Reading an antibody interface on flagellar protein FliT

The surface that this antibody Fv covers on FliT, a flagellar protein from Methylococcales, is built from helices. It combines a patch of leucine, isoleucine and valine with small polar residues and long charged side chains. All structures here are computed, and each verdict reflects a prediction about the interface, with no affinity measured.

The target sequence is MTNKITDLQQLIALSRQMLEKAESESWDELFVLEEQRRALIGLFFSEPVQQQYAEDVSVGIQSIMTIDRKLMELGLRKKLELEQTLHQIDQGKKAVKAYTD

The starting design is VH: EVQLQESGPSLVKPSQTLSLTCSVTGDSLLLFIVSWIRKFPGNKLEYMGYIFSDGYTKYHPSLKSRISITRDTSKNQHYLQLSSVTTEDTATYYCANFDGDYWGEGTLVTVSA VL: DIVLTQSPATLSVTPGDSVSLSCRASQSISTALHWYQQKSHESPRLLIKYATERLSGIPSRFSGSGSGTDFTLSINSVETEDFGMYFCQQVYKSPETFGGGTKLEIK

Predicted complex (target, then binder):
Amino acid sequence: MTNKITDLQQLIALSRQMLEKAESESWDELFVLEEQRRALIGLFFSEPVQQQYAEDVSVGIQSIMTIDRKLMELGLRKKLELEQTLHQIDQGKKAVKAYTD
Amino acid sequence: EVQLQESGPSLVKPSQTLSLTCSVTGDSLLLFIVSWIRKFPGNKLEYMGYIFSDGYTKYHPSLKSRISITRDTSKNQHYLQLSSVTTEDTATYYCANFDGDYWGEGTLVTVSA
Amino acid sequence: DIVLTQSPATLSVTPGDSVSLSCRASQSISTALHWYQQKSHESPRLLIKYATERLSGIPSRFSGSGSGTDFTLSINSVETEDFGMYFCQQVYKSPETFGGGTKLEIK
Repeated sequence: MTNKITDLQQLIALSRQMLEKAESESWDELFVLEEQRRALIGLFFSEPVQQQYAEDVSVGIQSIMTIDRKLMELGLRKKLELEQTLHQIDQGKKAVKAYTD
Repeated sequence: EVQLQESGPSLVKPSQTLSLTCSVTGDSLLLFIVSWIRKFPGNKLEYMGYIFSDGYTKYHPSLKSRISITRDTSKNQHYLQLSSVTTEDTATYYCANFDGDYWGEGTLVTVSA
Repeated sequence: DIVLTQSPATLSVTPGDSVSLSCRASQSISTALHWYQQKSHESPRLLIKYATERLSGIPSRFSGSGSGTDFTLSINSVETEDFGMYFCQQVYKSPETFGGGTKLEIK
């Protein structure tokens, strides 16, 4: 039986799996999970939320948003680490070129 | 509106297992992600861990060998077990939601011989 | 673990004063910093999420600022119900550590 609560449980489980993959730096697997979650989000919001589920849906969405904020912070941290590494490589290339020209 | 209430023994002997229950009331809350936090004497707060709606848990590394967070979805209850307690585990224990905007009232647990 | 250092430890003020509470992180945590209030005999109350996002129902006299390592909670015109403990928490990296707190008390 699939209903709004079951769909939210699936969304939360996907979001948790995404967070686990981000924390272990398994970015390729994260991308696959993100695609799966995006599809389920589209289906979930294609229909209105019935009033009897409103509070449960609100709690579930807040949990997903909190996980997403953690995901974004982890992604930004990794992006900054890569930018710093590329800057160091570029400085080294300039130094080598100056000595070899 | 979501409400949380901790319950369990207020006194535990050293080397025993501390066991607490968080009762969550409101509309159906199967999706509720529960965290456990404790406040030591001296006003120090420690985030102990949490349990996702699918049963996945994450624990503070210093507690990982002694802590268990579980849930019973049919009762809307979540449980904290902390084994091999010492007097350093004396604290007020809170359950809260994952976001931190709903907290229980807290329960003082004293570990003493 | 990321250490959060709150200062001052105690801040004595008269109602109507405006105050700032500091939280400093041992490493950059971007904007992943929450502020809580805890009054005597009460549970913690979340005031500010992610450095600047005031929760619904929190009076506008509370505001947060900062990013990276230096964060501030400001209370404009302190009211008598504001006295109590204030904690910061980082939510950047597990374990999600708390600061040692600032006690706001009546002069």

Numbering runs sequentially along each chain, without an antibody numbering scheme. Binder residues are marked heavy or light, and unmarked residues belong to the target. Each variant is compared with the parent, the best design so far.

Light Y50->V, in CDR-L2, is predicted to be very harmful. The tyrosine packs against R69, whereas the variant cannot be placed on the target with confidence. An aromatic ring offers arginine a broad face to lie against, and valine is probably too short to replace it. The starting design remains the parent.

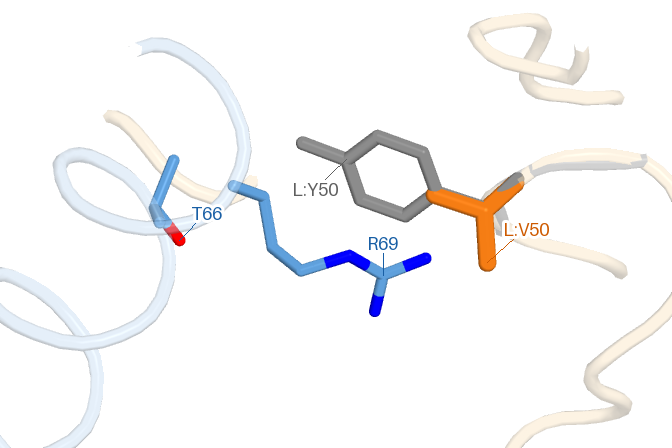
Light Y50->V is overlaid on the parent's pose near T66 and R69, with the old side chain gray, the new one orange and target residues blue. Only one of the repeated predictions is pictured each time, with dashes for its possible hydrogen bonds; the text follows the consensus of the predictions, so the two can differ.

For heavy G100->Y / light S30->G / light Y92->F, the prediction is helpful. Light F92, in CDR-L3, keeps the tyrosine's packing on E73 and R77 and adds L74, a suitable neighbor for a ring without a hydroxyl. Light G30 gives up serine's hydrogen bond to E73, and heavy 100 has no consistent target contact before or after. Elsewhere, the backbone of light S94 gains a hydrogen bond to E23. The credit cannot be divided among the three substitutions, and all pass into the new parent.

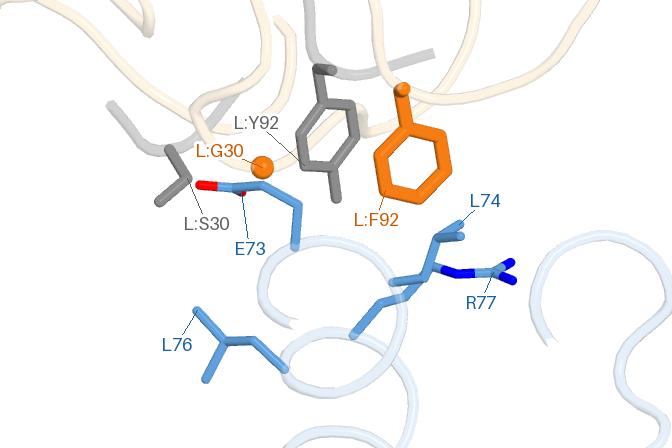
Light Y92->F and light S30->G are shown with E73, L74, L76 and R77.

Heavy L31->H, in CDR-H1, is predicted to be strongly harmful. Leucine nestles against L8, Q9, I12 and G60, and with histidine no reliable binding arrangement emerges. A flat, polar ring seems a poor match for this largely nonpolar patch, so leucine stays.

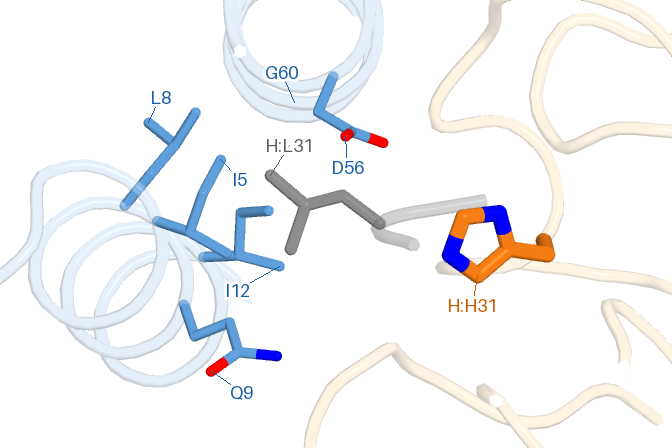
Heavy L31->H is overlaid on the parent's pose among I5, L8, Q9, I12 and G60.

The pair heavy L31->Y / heavy F98->V is also predicted to be very harmful, and is dropped. In the parent, heavy L31 occupies its nonpolar patch and heavy F98, in CDR-H3, lies against S63, T66 and I67. The variant has no dependable pose. Tyrosine may crowd the first site while valine underfills the second, and either could be responsible.

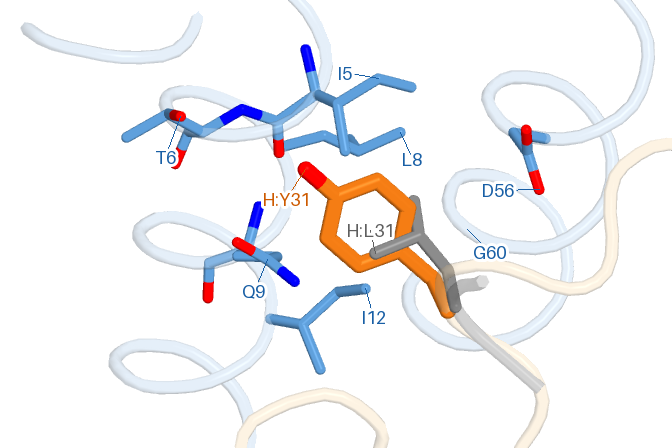
Heavy L31->Y is overlaid on the parent's pose near L8, Q9, I12 and G60.

Heavy I33->N / heavy F98->P comes out as harmful in the prediction. Heavy 33 only grazes S63 with either side chain, but proline at heavy 98 loses the ring's packing on S63, T66 and I67. Neighboring heavy D99 also loses its hydrogen bond to T66. Heavy Y100 now reaches Q62 and S63, apparently without making up the difference, and the parent stands.

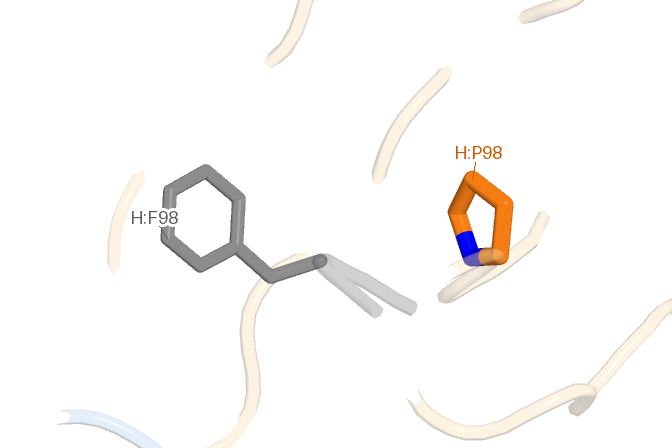
Heavy F98->P is shown with the old binder laid onto the new pose and no target residue close enough to draw.

Light Y50->F / light S94->T is predicted to be helpful. Phenylalanine packs against R69 as tyrosine does, which, alongside the valine result, suggests that the ring matters more than the hydroxyl. In CDR-L3, light T94 hydrogen bonds to E23 through its side chain, where serine uses its backbone. A hydroxyl is a natural donor to glutamate, though neither substitution is tested alone. Both are carried forward.

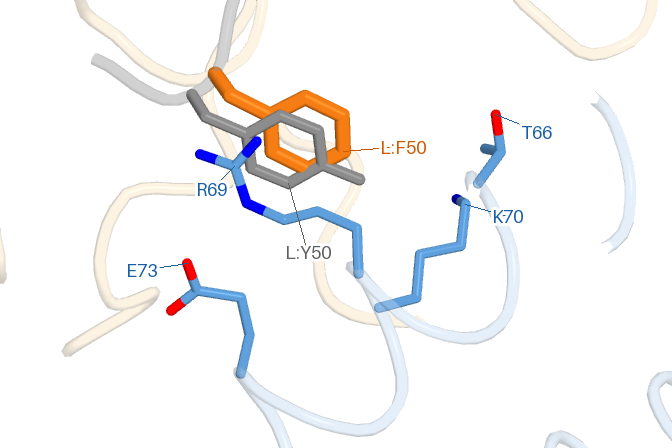
Light Y50->F is shown with T66, R69, K70 and E73.

With heavy F98->D / light E96->D, the predicted effect is severely harmful. Heavy D98 touches and hydrogen bonds to S63 but gives up the packing on T66 and I67. Light D96, one methylene shorter than glutamate, loses the salt bridge to K70 and scarcely reaches it. Keeping a charge evidently need not keep an ion pair, although the lost ring may matter as much. Neither substitution is retained.

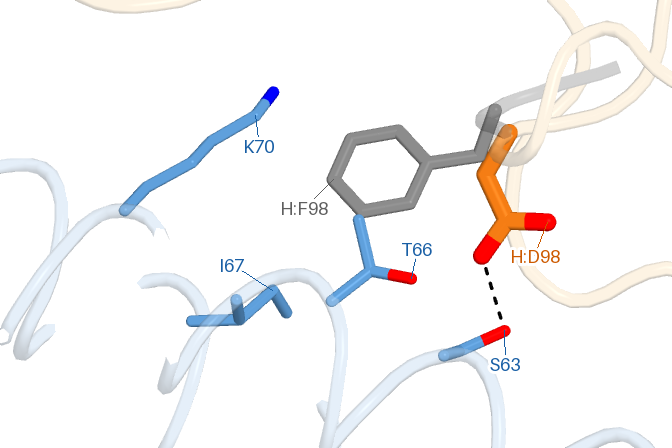
Heavy F98->D is shown with S63, T66, I67 and K70.

Heavy L31->Y / heavy D54->Y is predicted to be very harmful and is discarded. The parent has leucine on the nonpolar patch and a salt bridge from heavy D54, in CDR-H2, to R16. The variant's placement is uncertain. Crowding at heavy 31 is again plausible, but removing the acid beside R16 could also contribute.

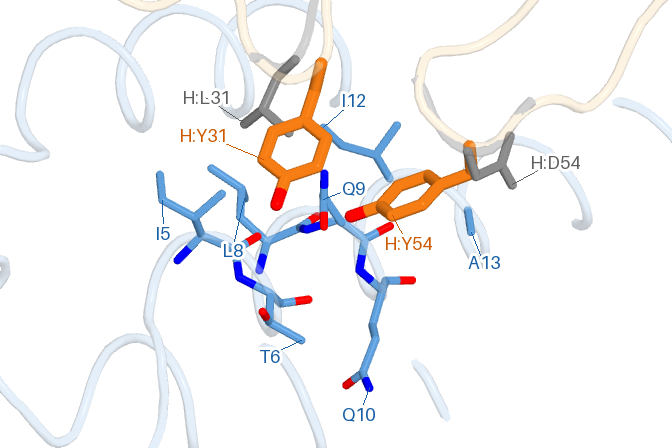
Heavy L31->Y and heavy D54->Y are overlaid on the parent's pose near L8, Q9, I12 and A13.

The single substitution heavy Y56->E, in CDR-H2, is predicted to be strongly harmful. Tyrosine packs against R16 and E20 and hydrogen bonds to E20, while the glutamate variant yields no trustworthy complex. An acid might seem suited to R16, but it removes both ring and donor and probably brings like charge close to E20. Tyrosine is kept.

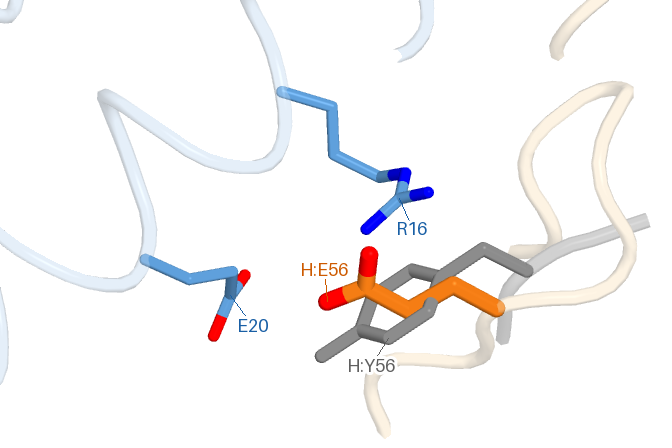
Heavy Y56->E is overlaid on the parent's pose beside R16 and E20.

Prediction marks heavy F98->K / heavy D99->A as very harmful. These CDR-H3 neighbors supply the parent with packing on T66 and I67 and a hydrogen bond to T66, and the variant finds no convincing pose. Lysine may sit badly near I67 and the positive K70, and alanine has no side chain acceptor. The parent is unchanged.

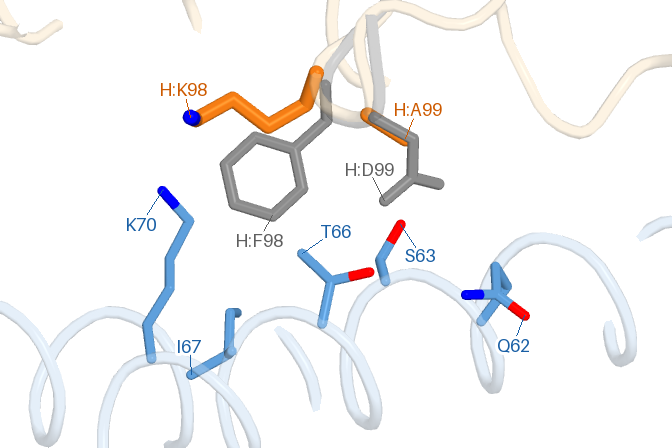
Heavy F98->K and heavy D99->A are overlaid on the parent's pose near Q62, S63, T66, I67 and K70.

Heavy D99->N / light S28->G / light A32->F is predicted to be harmful. Locally, little looks amiss: heavy N99 keeps the hydrogen bond to T66, and light G28 makes a backbone hydrogen bond to R77, which serine only brushes. Light F32 packs on R69, K70 and E73, where alanine just skims E73. Across the interface, however, heavy S28 loses contact with E55 and D56. The larger ring may shift the Fv, but the contacts do not settle the cause. The variant is set aside.

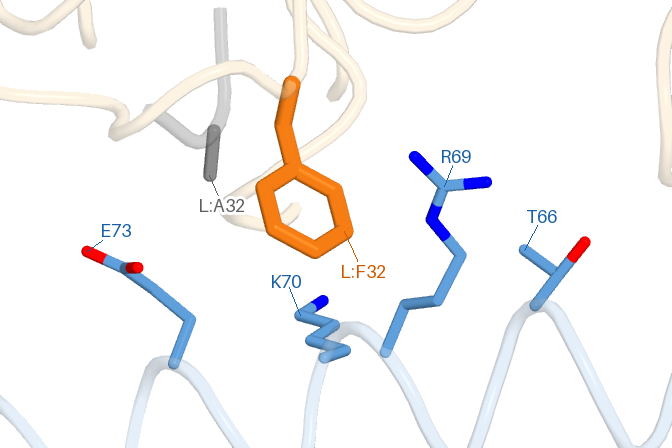
Light A32->F is shown with T66, R69, K70 and E73.

For heavy Y50->W / heavy Y56->H / heavy D99->S, the predicted result is very harmful. In the parent, heavy Y50 sits at the margin of E20, heavy Y56 engages R16 and E20, and heavy D99 bonds to T66. The variant cannot be positioned reliably. Tryptophan adds bulk while histidine and serine shorten two contacting side chains, so several explanations fit. None of the three is kept.

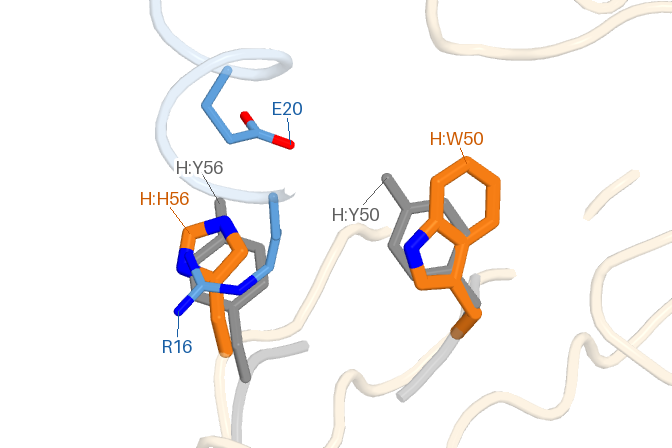
Heavy Y56->H and heavy Y50->W are overlaid on the parent's pose beside R16 and E20.

Light S28->E / light F50->D / light F92->Y is predicted to be severely harmful. Light D50 replaces ring packing with a salt bridge to R69, but light E53 loses its own bridge to that arginine, so the new pair seems merely to displace the old. Light Y92 keeps its packing and adds a hydrogen bond to R77, light E28 makes no consistent contact, and light T94 loses its bond to E23. Loss of the ring is a likely cause, consistent with valine at light 50. The parent stays.

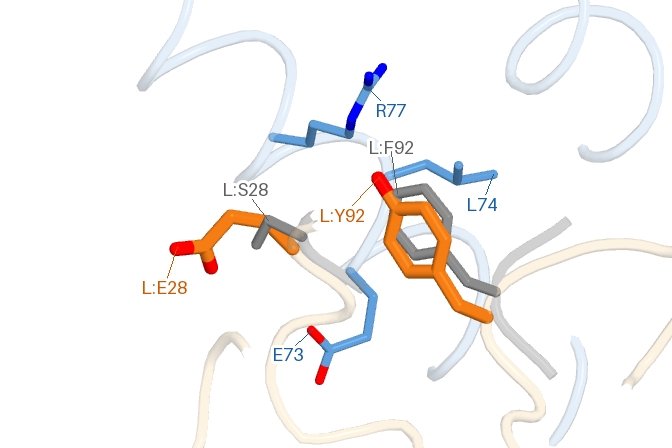
Light F92->Y and light S28->E are shown with E73, L74 and R77.

Heavy V34->A is predicted to be helpful. Neither residue makes steady contact with the target, so the effect is presumably indirect, with the smaller side chain letting CDR-H1 settle differently. Heavy L30 now packs against I5 and Y53, and a backbone hydrogen bond to D56 passes from heavy S28 to heavy L29. The gain comes despite losing the heavy K58 salt bridge to E23 and the heavy F52 contact with I67. This variant becomes the parent.

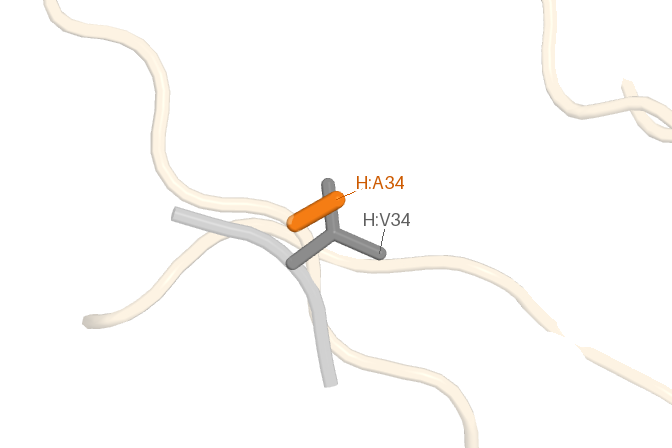
Heavy V34->A is shown with no target residue close enough to draw.

Heavy D27->H / light T31->Y is harmful by prediction. Heavy H27 packs on D56 and V59 and hydrogen bonds to D56, where aspartate has no steady contact. Light Y31 keeps the backbone hydrogen bond to E73 but trades threonine's side chain bond for packing. Heavy L29 also loses its bond to D56, and heavy L30 leaves Y53. These losses may outweigh the new contacts, and the variant is not adopted.

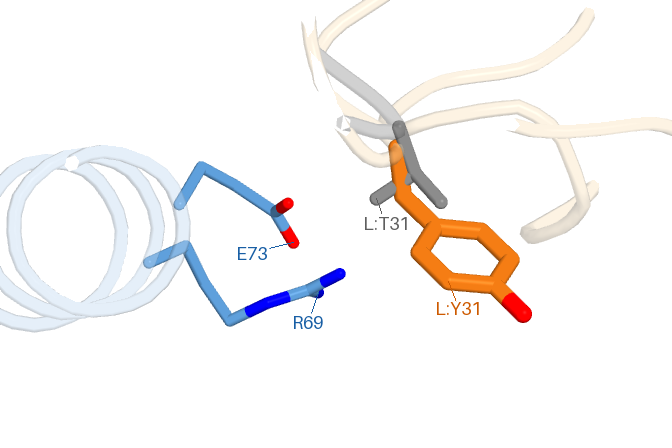
Light T31->Y is shown with R69 and E73.

The best design overall carries heavy V34->A / heavy G100->Y / light S30->G / light Y50->F / light Y92->F / light S94->T. Its interface is modelled with confidence and predicted to be far better than the starting one.

Its sequence is VH: EVQLQESGPSLVKPSQTLSLTCSVTGDSLLLFIASWIRKFPGNKLEYMGYIFSDGYTKYHPSLKSRISITRDTSKNQHYLQLSSVTTEDTATYYCANFDYDYWGEGTLVTVSA VL: DIVLTQSPATLSVTPGDSVSLSCRASQSIGTALHWYQQKSHESPRLLIKFATERLSGIPSRFSGSGSGTDFTLSINSVETEDFGMYFCQQVFKTPETFGGGTKLEIK

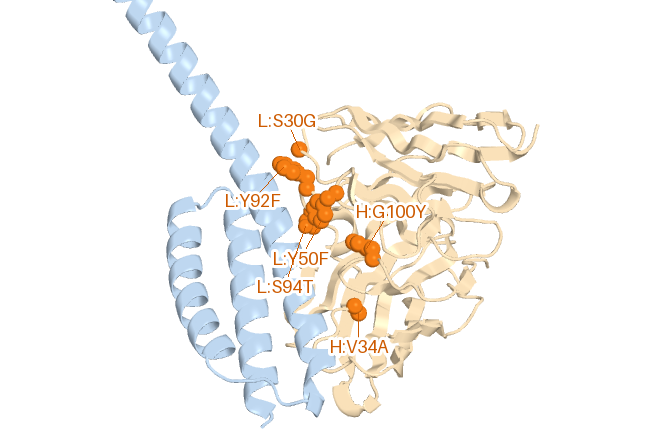
The final complex is shown with the target pale blue, the binder pale orange and side chains that differ from the start as orange spheres.

Against FliT, the predictions favor leucine at heavy 31 on the patch around L8 and I12, with heavy L30 alongside on I5 and Y53. They favor aromatic rings at light 50 against R69 and at heavy 56 against R16, the latter with a hydroxyl for E20. Phenylalanines at heavy 98 and light 92 cover I67 and L74, though the evidence there comes from combined substitutions.

Around this packing, the favored design pairs heavy D54 with R16, light E53 with R69 and the full reach of light E96 with K70. Heavy D99 bonds to T66, and light T31 and light T94 offer hydroxyls to E73 and E23. A small residue at heavy 34 appears to help from behind the interface. The predictions discourage polar rings at heavy 31, swapping a well packed ring for a short or charged side chain, and adding local contacts at the expense of established ones.